# Nanobody design against a cyclophilin TM1367-like protein

An isoleucine on a surface loop marks this site on the target, a cyclophilin TM1367-like domain-containing protein. The CDR loops of the starting nanobody converged on its side chain. Every structure and binding outcome here was computed, not measured.

Target sequence: MGDRQVQISAGNLTVTATLNDLDTANQLWESLPVTGRVEIWGDEIYFSIPVAAEEELDSQETVESGTVAYWPPGSALCLFWGPTPISAPGEIRPASAVNVIGVLDCDPTLLAQVPSGATIIVEKAGG

Starting nanobody: QVQLVESGGGLVQPGGSLRLSCAASGISFSNPPMGWYRQAPGKQRELVARSYPGGYKNYADSVKGRFTISRDNDKSTVYLQMNSLKPEDTAVYYCNIFWFDFPRYRMLESWGQGTQVTVSS

Computed backbone of the complex, before any changes:
């Protein structure tokens, strides 16, 4: 399994994430670089990307801290580091099922410093 | 714009039952998270129950076994069946929804106007 790393630049923060080999992850990879404006929803960053992927068979209703995911209703790339406004105690719950496509390579709580409206850029790492 | 209309509140004796309804319009994606909160005088608003897109349901400990949340996706309506009511359940009950505003590209939260539930002998 080859590791496909992306670099995520959001405001003053730069981190990397490792993508998996799911079809949605492949579509993101082929669309890089992508850019948008950060939206915040609890301990989640999301923004629109030019990927129109369907919900994957193994989509998830809950995720772990550090998850990189795709949310089909909004065509959104999502980064999670903690609970959302609809999470029960001890869980991280997206608004609806997401395709998990990767994991952050850092302490995910670093994302808490990124303000809403910041420019976010995702690109192939090591380029 | 999402709009929420609650109904079904009223006066009931301890041990009685009520069924609350919340009809939603303007929903932007199917089966969004919808829930019920309550606020008693002098207290903070608290989650009572929430219904999630995948069928998961979350209940406050104080109502588990007595209250049941359900939904009718065809009517965009969520219900709260409240059984074995106690004086401590007296509160204004509010319907709540999280929904996605596509024009603004933003998750938003909306609340109903509230419906009074009073449990007294």
């Amino acid at each position: 399994m080859g590791d496909r790393q992306v670099q995520i630049s959001a405001g003053n923060l730069t981190v990397t994430a490792t993508l998996n080999d799911l079809d949605t992850a492949n579509q993101l990879w082929e669309s890089l670089p992508v850019t948008g404006r950060v939206e915040i929803w609890g301990d989640e960053i999301y923004f629109s990307i030019p990927v129109a992927a369907e919900e994957e068979l193994d989509s998830q209703e809950t995720v772990e801290s550090g998850t990189v995911a795709y949310w089909p209703p909004g065509s959104a790339l999502c980064l999670f580091w903690g609970p959302t406004p609809i999470s029960a105690p001890g869980e991280i719950r997206p608004a609806s099922a997401v395709n998990v496509i990767g994991v952050l390579d850092c302490d995910p709580t670093l994302l808490a410093q990124v303000p809403s409206g910041a420019t976010i850029i995702v690109e192939k790492a090591g380029g | 714009q999402v709009q929420l209309v609650e109904s079904g509140g009223g006066l009931v004796q301890p041990g009685g039952s009520l069924r609350l309804s919340c009809a939603a319009s303007g929903i932007s994606f199917s089966n969004p998270p919808m829930g019920w909160y309550r606020q008693a005088p002098g207290k903070q608003r608290e989650l009572v129950a929430r219904s999630y897109p995948g069928g998961y349901k979350n209940y406050a400990d104080s109502v588990k076994g007595r209250f049941t949340i359900s939904r009718d996706n065809d009517k965009s309506t969520v219900y709260l069946q409240m059984n074995s009511l106690k004086p401590e359940d007296t509160a204004v009950y509010y319907c709540n929804i999280f929904w996605f505003d596509f024009p603004r590209y933003r998750m938003l939260e909306s609340w109903g106007q509230g419906t009074q539930v009073t449990v007294s002998s």

Numbering runs sequentially along each chain, not by an antibody scheme. Target residues are labelled as such, so that isoleucine is target I86; all others belong to the binder. Each mutant was made from the best design so far, the parent sequence, and replaced it only when predicted to bind better.

## The target's I86 loop and Y46 to S48 strand

The first mutant combined Y52->I and Y105->D. In CDR2, Y52 had rested against target I86 and R93 and hydrogen-bonded to the isoleucine's backbone. In CDR3, Y105 had lain along target Y46, F47 and S48, bonding to the backbone of target F47, S48 and G74. Predicted binding weakened relative to the parent sequence. I52 kept the packing and D105 reached target S48, but the loss of the tyrosines' wider hydrogen bonding probably mattered.

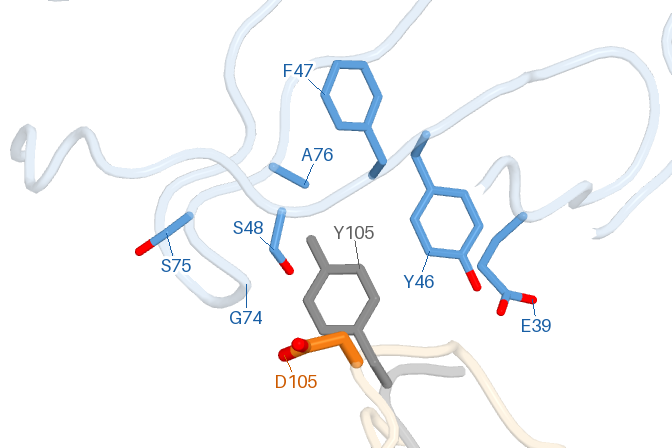
Y105->D beside target Y46, F47, S48 and G74, with the old side chain gray, the new one orange and target residues blue. Here and below, any dashes link polar atoms that lie close in one sampled model; the discussion ignores those that don't recur across predictions.

F29->A, F102->G and R106->Y replaced a CDR1 ring touching target W71, a CDR3 ring touching target P73, and a CDR3 arginine salt-bridged to target E39. These changes were predicted to hurt binding severely. No reliable pose emerged, so the roles of the lost rings and lost charge could not be separated.

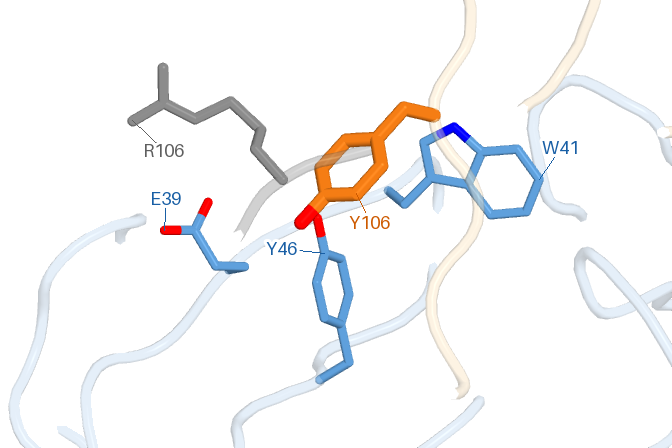
R106->Y overlaid on the parent pose, near target E39, W41 and Y46.

Y52->T and N58->L altered the tyrosine bonded to target I86 and a CDR2 asparagine that grazed target A88. Against the target, this mutant performed far worse than the parent sequence in the prediction. It could not be placed with confidence. Threonine was probably too short to reproduce the tyrosine's contacts, though the leucine may also have contributed.

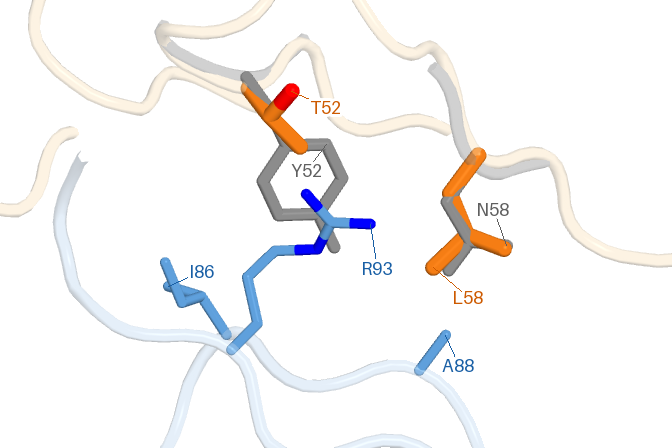
Y52->T and N58->L overlaid on the parent pose, near target I86, A88 and R93.

P53->L, F98->Y and Y105->N changed a CDR2 proline against target S96, a CDR3 ring against target W41, P85 and I86, and the tyrosine along the strand. With these in place, the binder was predicted to underperform the parent sequence. Y98 kept its partners, but L53 only brushed target E61, and N105 held just a hydrogen bond to target S48. New packing by F29 and Y56 apparently did not compensate.

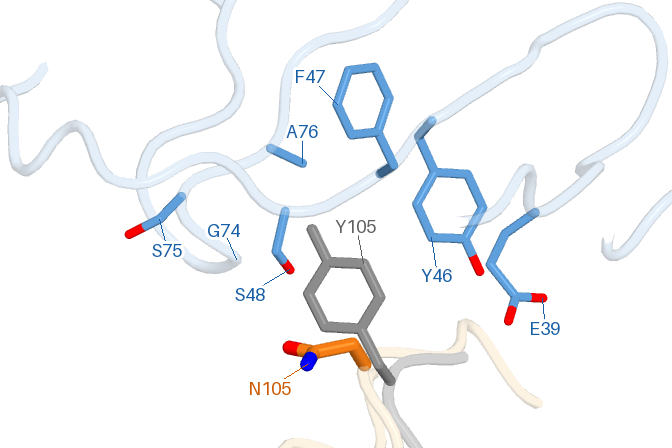
Y105->N beside target Y46, F47 and S48.

Y105->N was next paired with R50->Y, at a CDR2 arginine that had leaned on target I86. The computed result was weaker binding than the parent sequence. Y50 still met the isoleucine, whereas N105 only skimmed the strand, making the missing tyrosine at 105 the likelier cause.

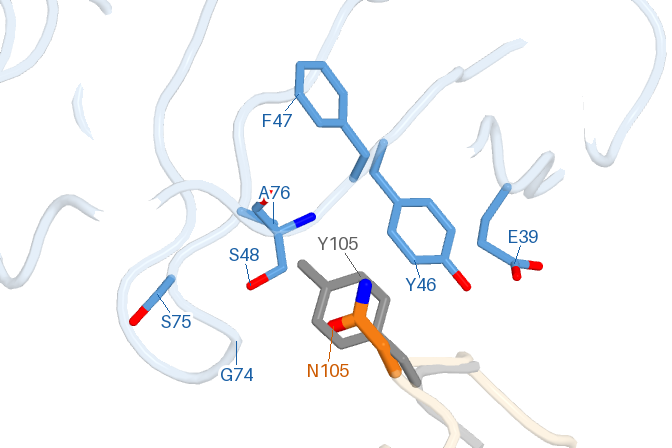
Y105->N with target E39, Y46, F47, S48 and G74.

P33->V, R50->G and R106->E changed the CDR1 proline and CDR2 arginine against target I86, along with the partner of target E39. The combination badly hurt predicted binding. The pose shifted: V33 still touched target I86, but G50 and E106 had no stable contacts, Y52 slid toward target S87 and A88, and F29 left target W71. Removing a side chain and reversing a charge near an acidic residue could each have unsettled the interface.

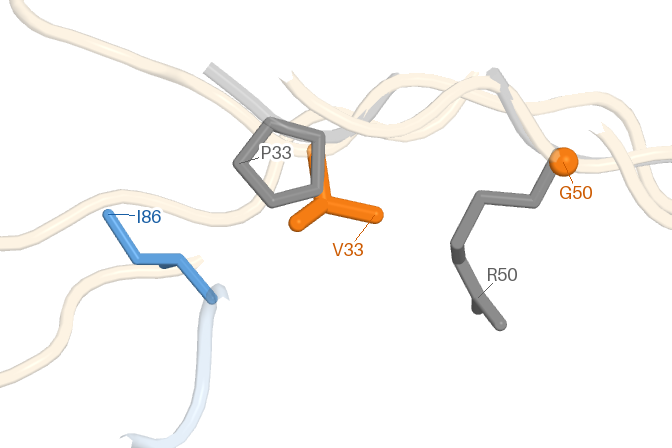
P33->V and R50->G at target I86, with the old binder overlaid on the new pose.

## Around target W41, W71 and R93

Y52->F and Y105->A, at the backbone-bonding tyrosines, came with M107->L. In CDR3, M107 had nestled against target W41 and W71 and bonded through its own backbone to target Y46. This mutant was predicted to perform worse than the parent sequence. L107 preserved those contacts and added target A95. F52 kept its packing but lacked the bonding hydroxyl, and A105 hardly reached the strand, so the tyrosine mutations were the more plausible cause.

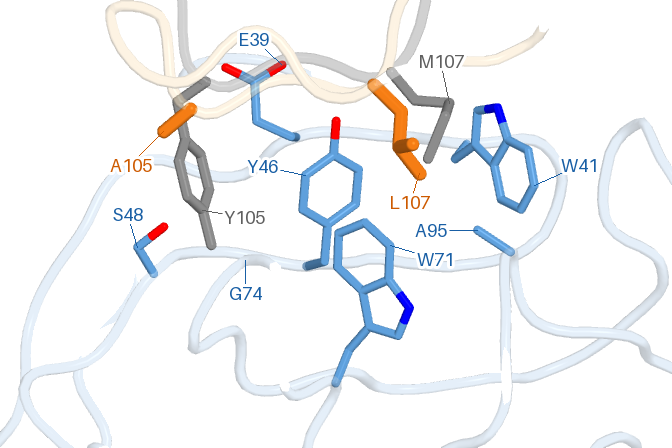
Y105->A and M107->L among target W41, Y46, S48, W71 and A95.

G54->S added a side chain where CDR2 grazed target E61, while F100->G removed a CDR3 ring from target W71 and G74. With both in place, the binder fell far below the parent sequence in predicted binding. Its pose was uncertain. An emptied space beside the tryptophan was one plausible cause, and the loss of glycine's backbone freedom at 54 was another.

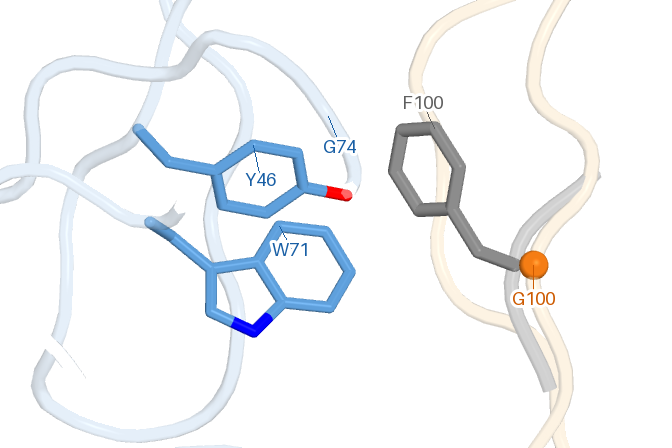
F100->G overlaid on the parent pose, near target Y46, W71 and G74.

R50->N, F98->I and R106->D affected the arginine on target I86, the ring against target W41, P85 and I86, and the salt bridge to target E39. Predicted binding weakened sharply relative to the parent sequence. No dependable complex was obtained. Aspartate may have repelled the target's glutamate, while the smaller residues may have left the isoleucine poorly covered.

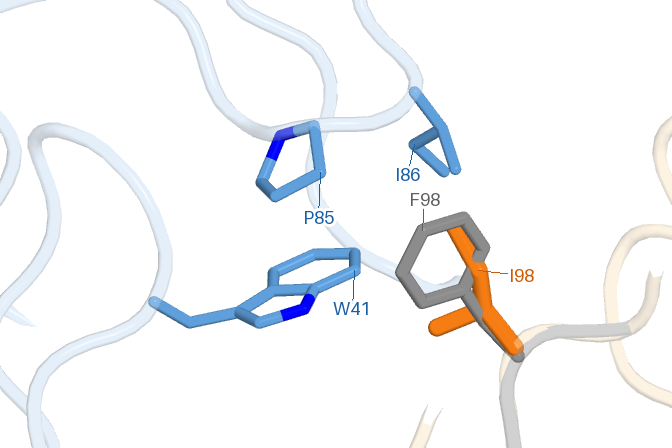
F98->I overlaid on the parent pose, near target W41, P85 and I86.

Y56->F removed the hydroxyl from a CDR2 ring lying on target R93, and R106->V removed the charge facing target E39. The pair was predicted to hurt binding greatly. The binder's placement was again unresolved. Because phenylalanine retains the ring, the lost salt bridge was the stronger suspect.

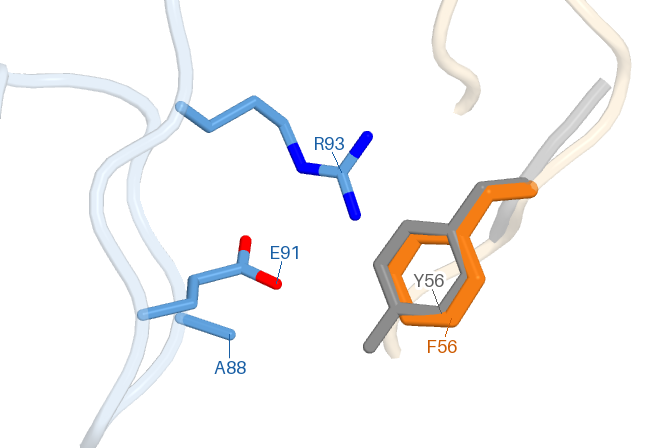
Y56->F overlaid on the parent pose, near target A88, E91 and R93.

N31->E, F98->Y and F102->H changed a CDR1 residue with no lasting contact, the ring against target W41, P85 and I86, and the ring on target P73. Against the target, this mutant was predicted to perform better, and it became the parent sequence. E31 remained free, Y98 kept the same partners, and H102 only brushed target P73. All three residues were more polar than before, but the contacts did not explain the gain.

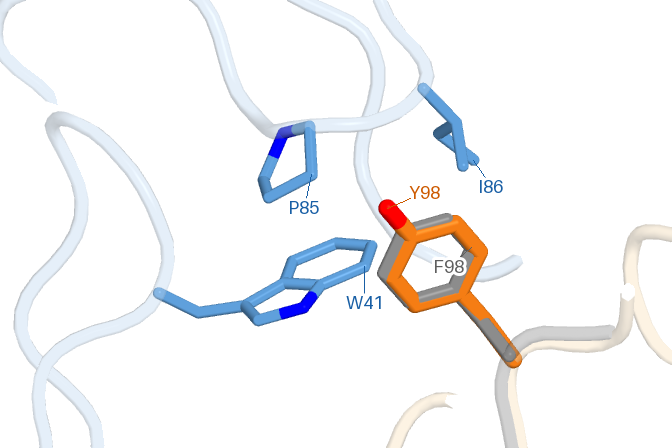
F98->Y beside target W41, P85 and I86.

## The CDR2 edge and target E39

P53->V, Y56->S and R106->K replaced the partners of target S96, R93 and E39, respectively. With these in place, the binder roughly matched the parent sequence in predicted binding and was not kept. V53 retained the packing and K106 the salt bridge, suggesting that similar chemistry sufficed. S56 made only glancing contact with target E61 and R93, and F29 left target W71 and P73.

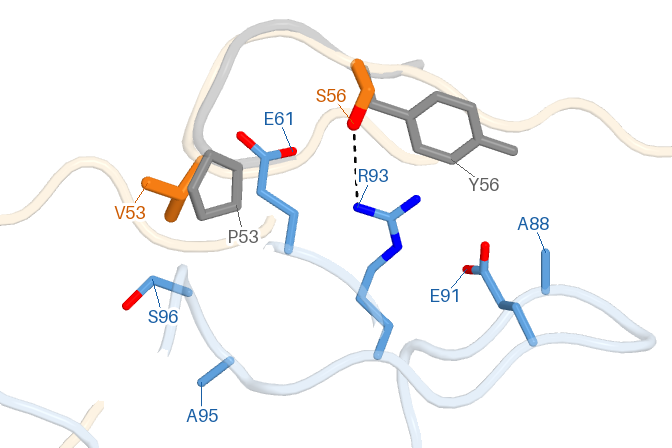
P53->V and Y56->S near target E61, R93 and S96.

Y56->S, again removing the ring on target R93, was then combined with K57->T at a CDR2 position without a regular partner. Predicted binding improved relative to the parent sequence, and both mutations were carried forward. S56 lightly touched target E61 and R93, T57 made no steady contact, and F29 lost target W71. The ring at 56 thus seemed dispensable, although no new contact accounted for the improvement.

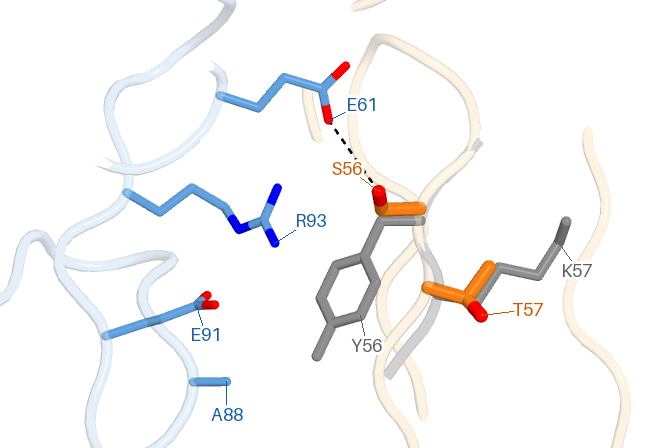
Y56->S and K57->T near target E61, A88, E91 and R93.

N58->Y, Y105->R and R106->K changed the asparagine grazing target A88, the tyrosine along the strand, and the arginine paired with target E39. Together they were about neutral for predicted binding, and the parent sequence stayed. R105 scarcely met the strand, and K106 touched target E39 without a salt bridge. Y58 gained packing against target A88 and P89, which may have offset those losses.

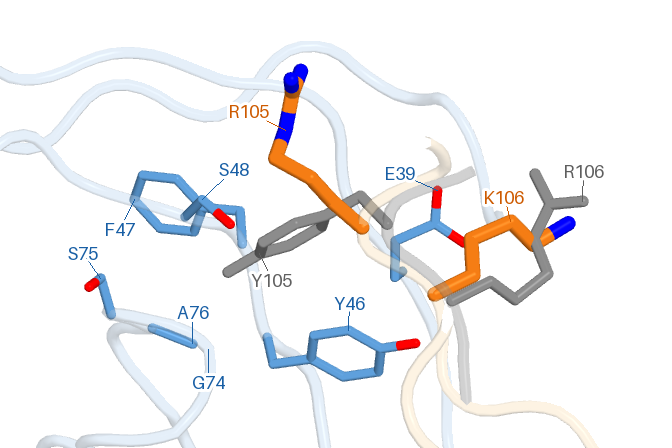
Y105->R and R106->K beside target E39, Y46, F47 and S48.

P33->V, N58->A and R106->D altered the proline on target I86, the light contact with target A88, and the salt bridge. This mutant was computed to perform far worse than the parent sequence. V33 kept its packing, while A58 fell out of contact. D106 hydrogen-bonded to target Y46 but put a negative charge close to target E39, so repulsion was the likely problem.

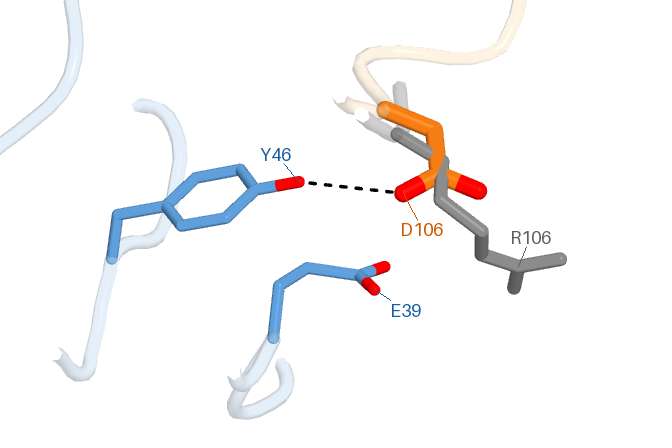
R106->D beside target E39 and Y46.

G54->S and R106->K changed the glycine near target E61 and the arginine bridging to target E39. With both in place, the binder was predicted to underperform the parent sequence by a wide margin. S54 gained a hydrogen bond to target E61, but K106 hardly reached target E39, and packing was lost between P53 and target S96 and between Y105 and target G74. Since lysine had appeared in two neutral mutants, serine may have distorted CDR2, though it was never tested alone.

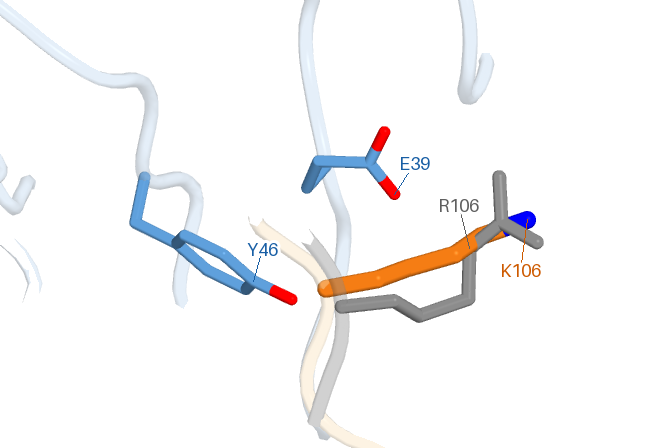
R106->K beside target E39 and Y46.

R50->V, Y105->W and R106->W replaced residues that had engaged target I86, the strand and target E39, respectively. Predicted binding was far weaker than for the parent sequence. No trustworthy pose was found. Adjacent tryptophans may have crowded the strand while supplying neither the tyrosine's hydroxyl nor the arginine's charge.

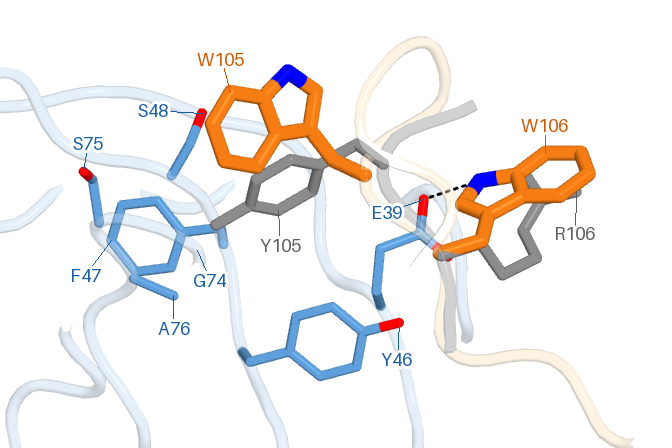
Y105->W and R106->W overlaid on the parent pose, near target E39, Y46, S48 and G74.

## The whole interface

The best design carried N31->E, Y56->S, K57->T, F98->Y and F102->H. It was predicted to bind better than the starting nanobody, and its interface was modelled with confidence.

Final sequence: QVQLVESGGGLVQPGGSLRLSCAASGISFSEPPMGWYRQAPGKQRELVARSYPGGSTNYADSVKGRFTISRDNDKSTVYLQMNSLKPEDTAVYYCNIYWFDHPRYRMLESWGQGTQVTVSS

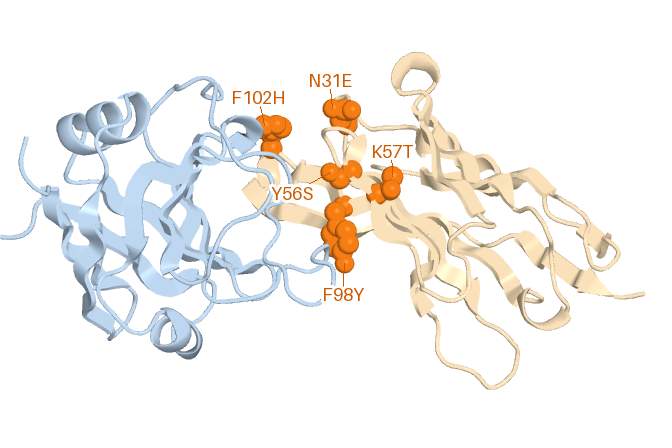
The final complex, with the target pale blue, the binder pale orange and side chains differing from the start as orange spheres.

The predictions favored surrounding target I86 with P33, R50, Y52 and an aromatic ring at 98, with tyrosine at 52 supplying a hydrogen bond to the target's backbone. Target W41 and W71 took hydrophobic partners: Y98, F100 and M107, where leucine kept similar contacts. The strand was best served by Y105, which combined a broad ring with hydrogen bonding. Its replacement was tolerated only in the mutant that also placed tyrosine at 58.

Opposite target E39, the predictions favored a positive charge at 106, with arginine forming the salt bridge more consistently than lysine. Every mutant with an acidic or uncharged residue there fared far worse. They also argued against replacing Y52 or G54 and against stripping the ring from 100, while leaving room for polar residues at 31, 56, 57 and 102. Because mutations always came in groups, each of these preferences remains an inference.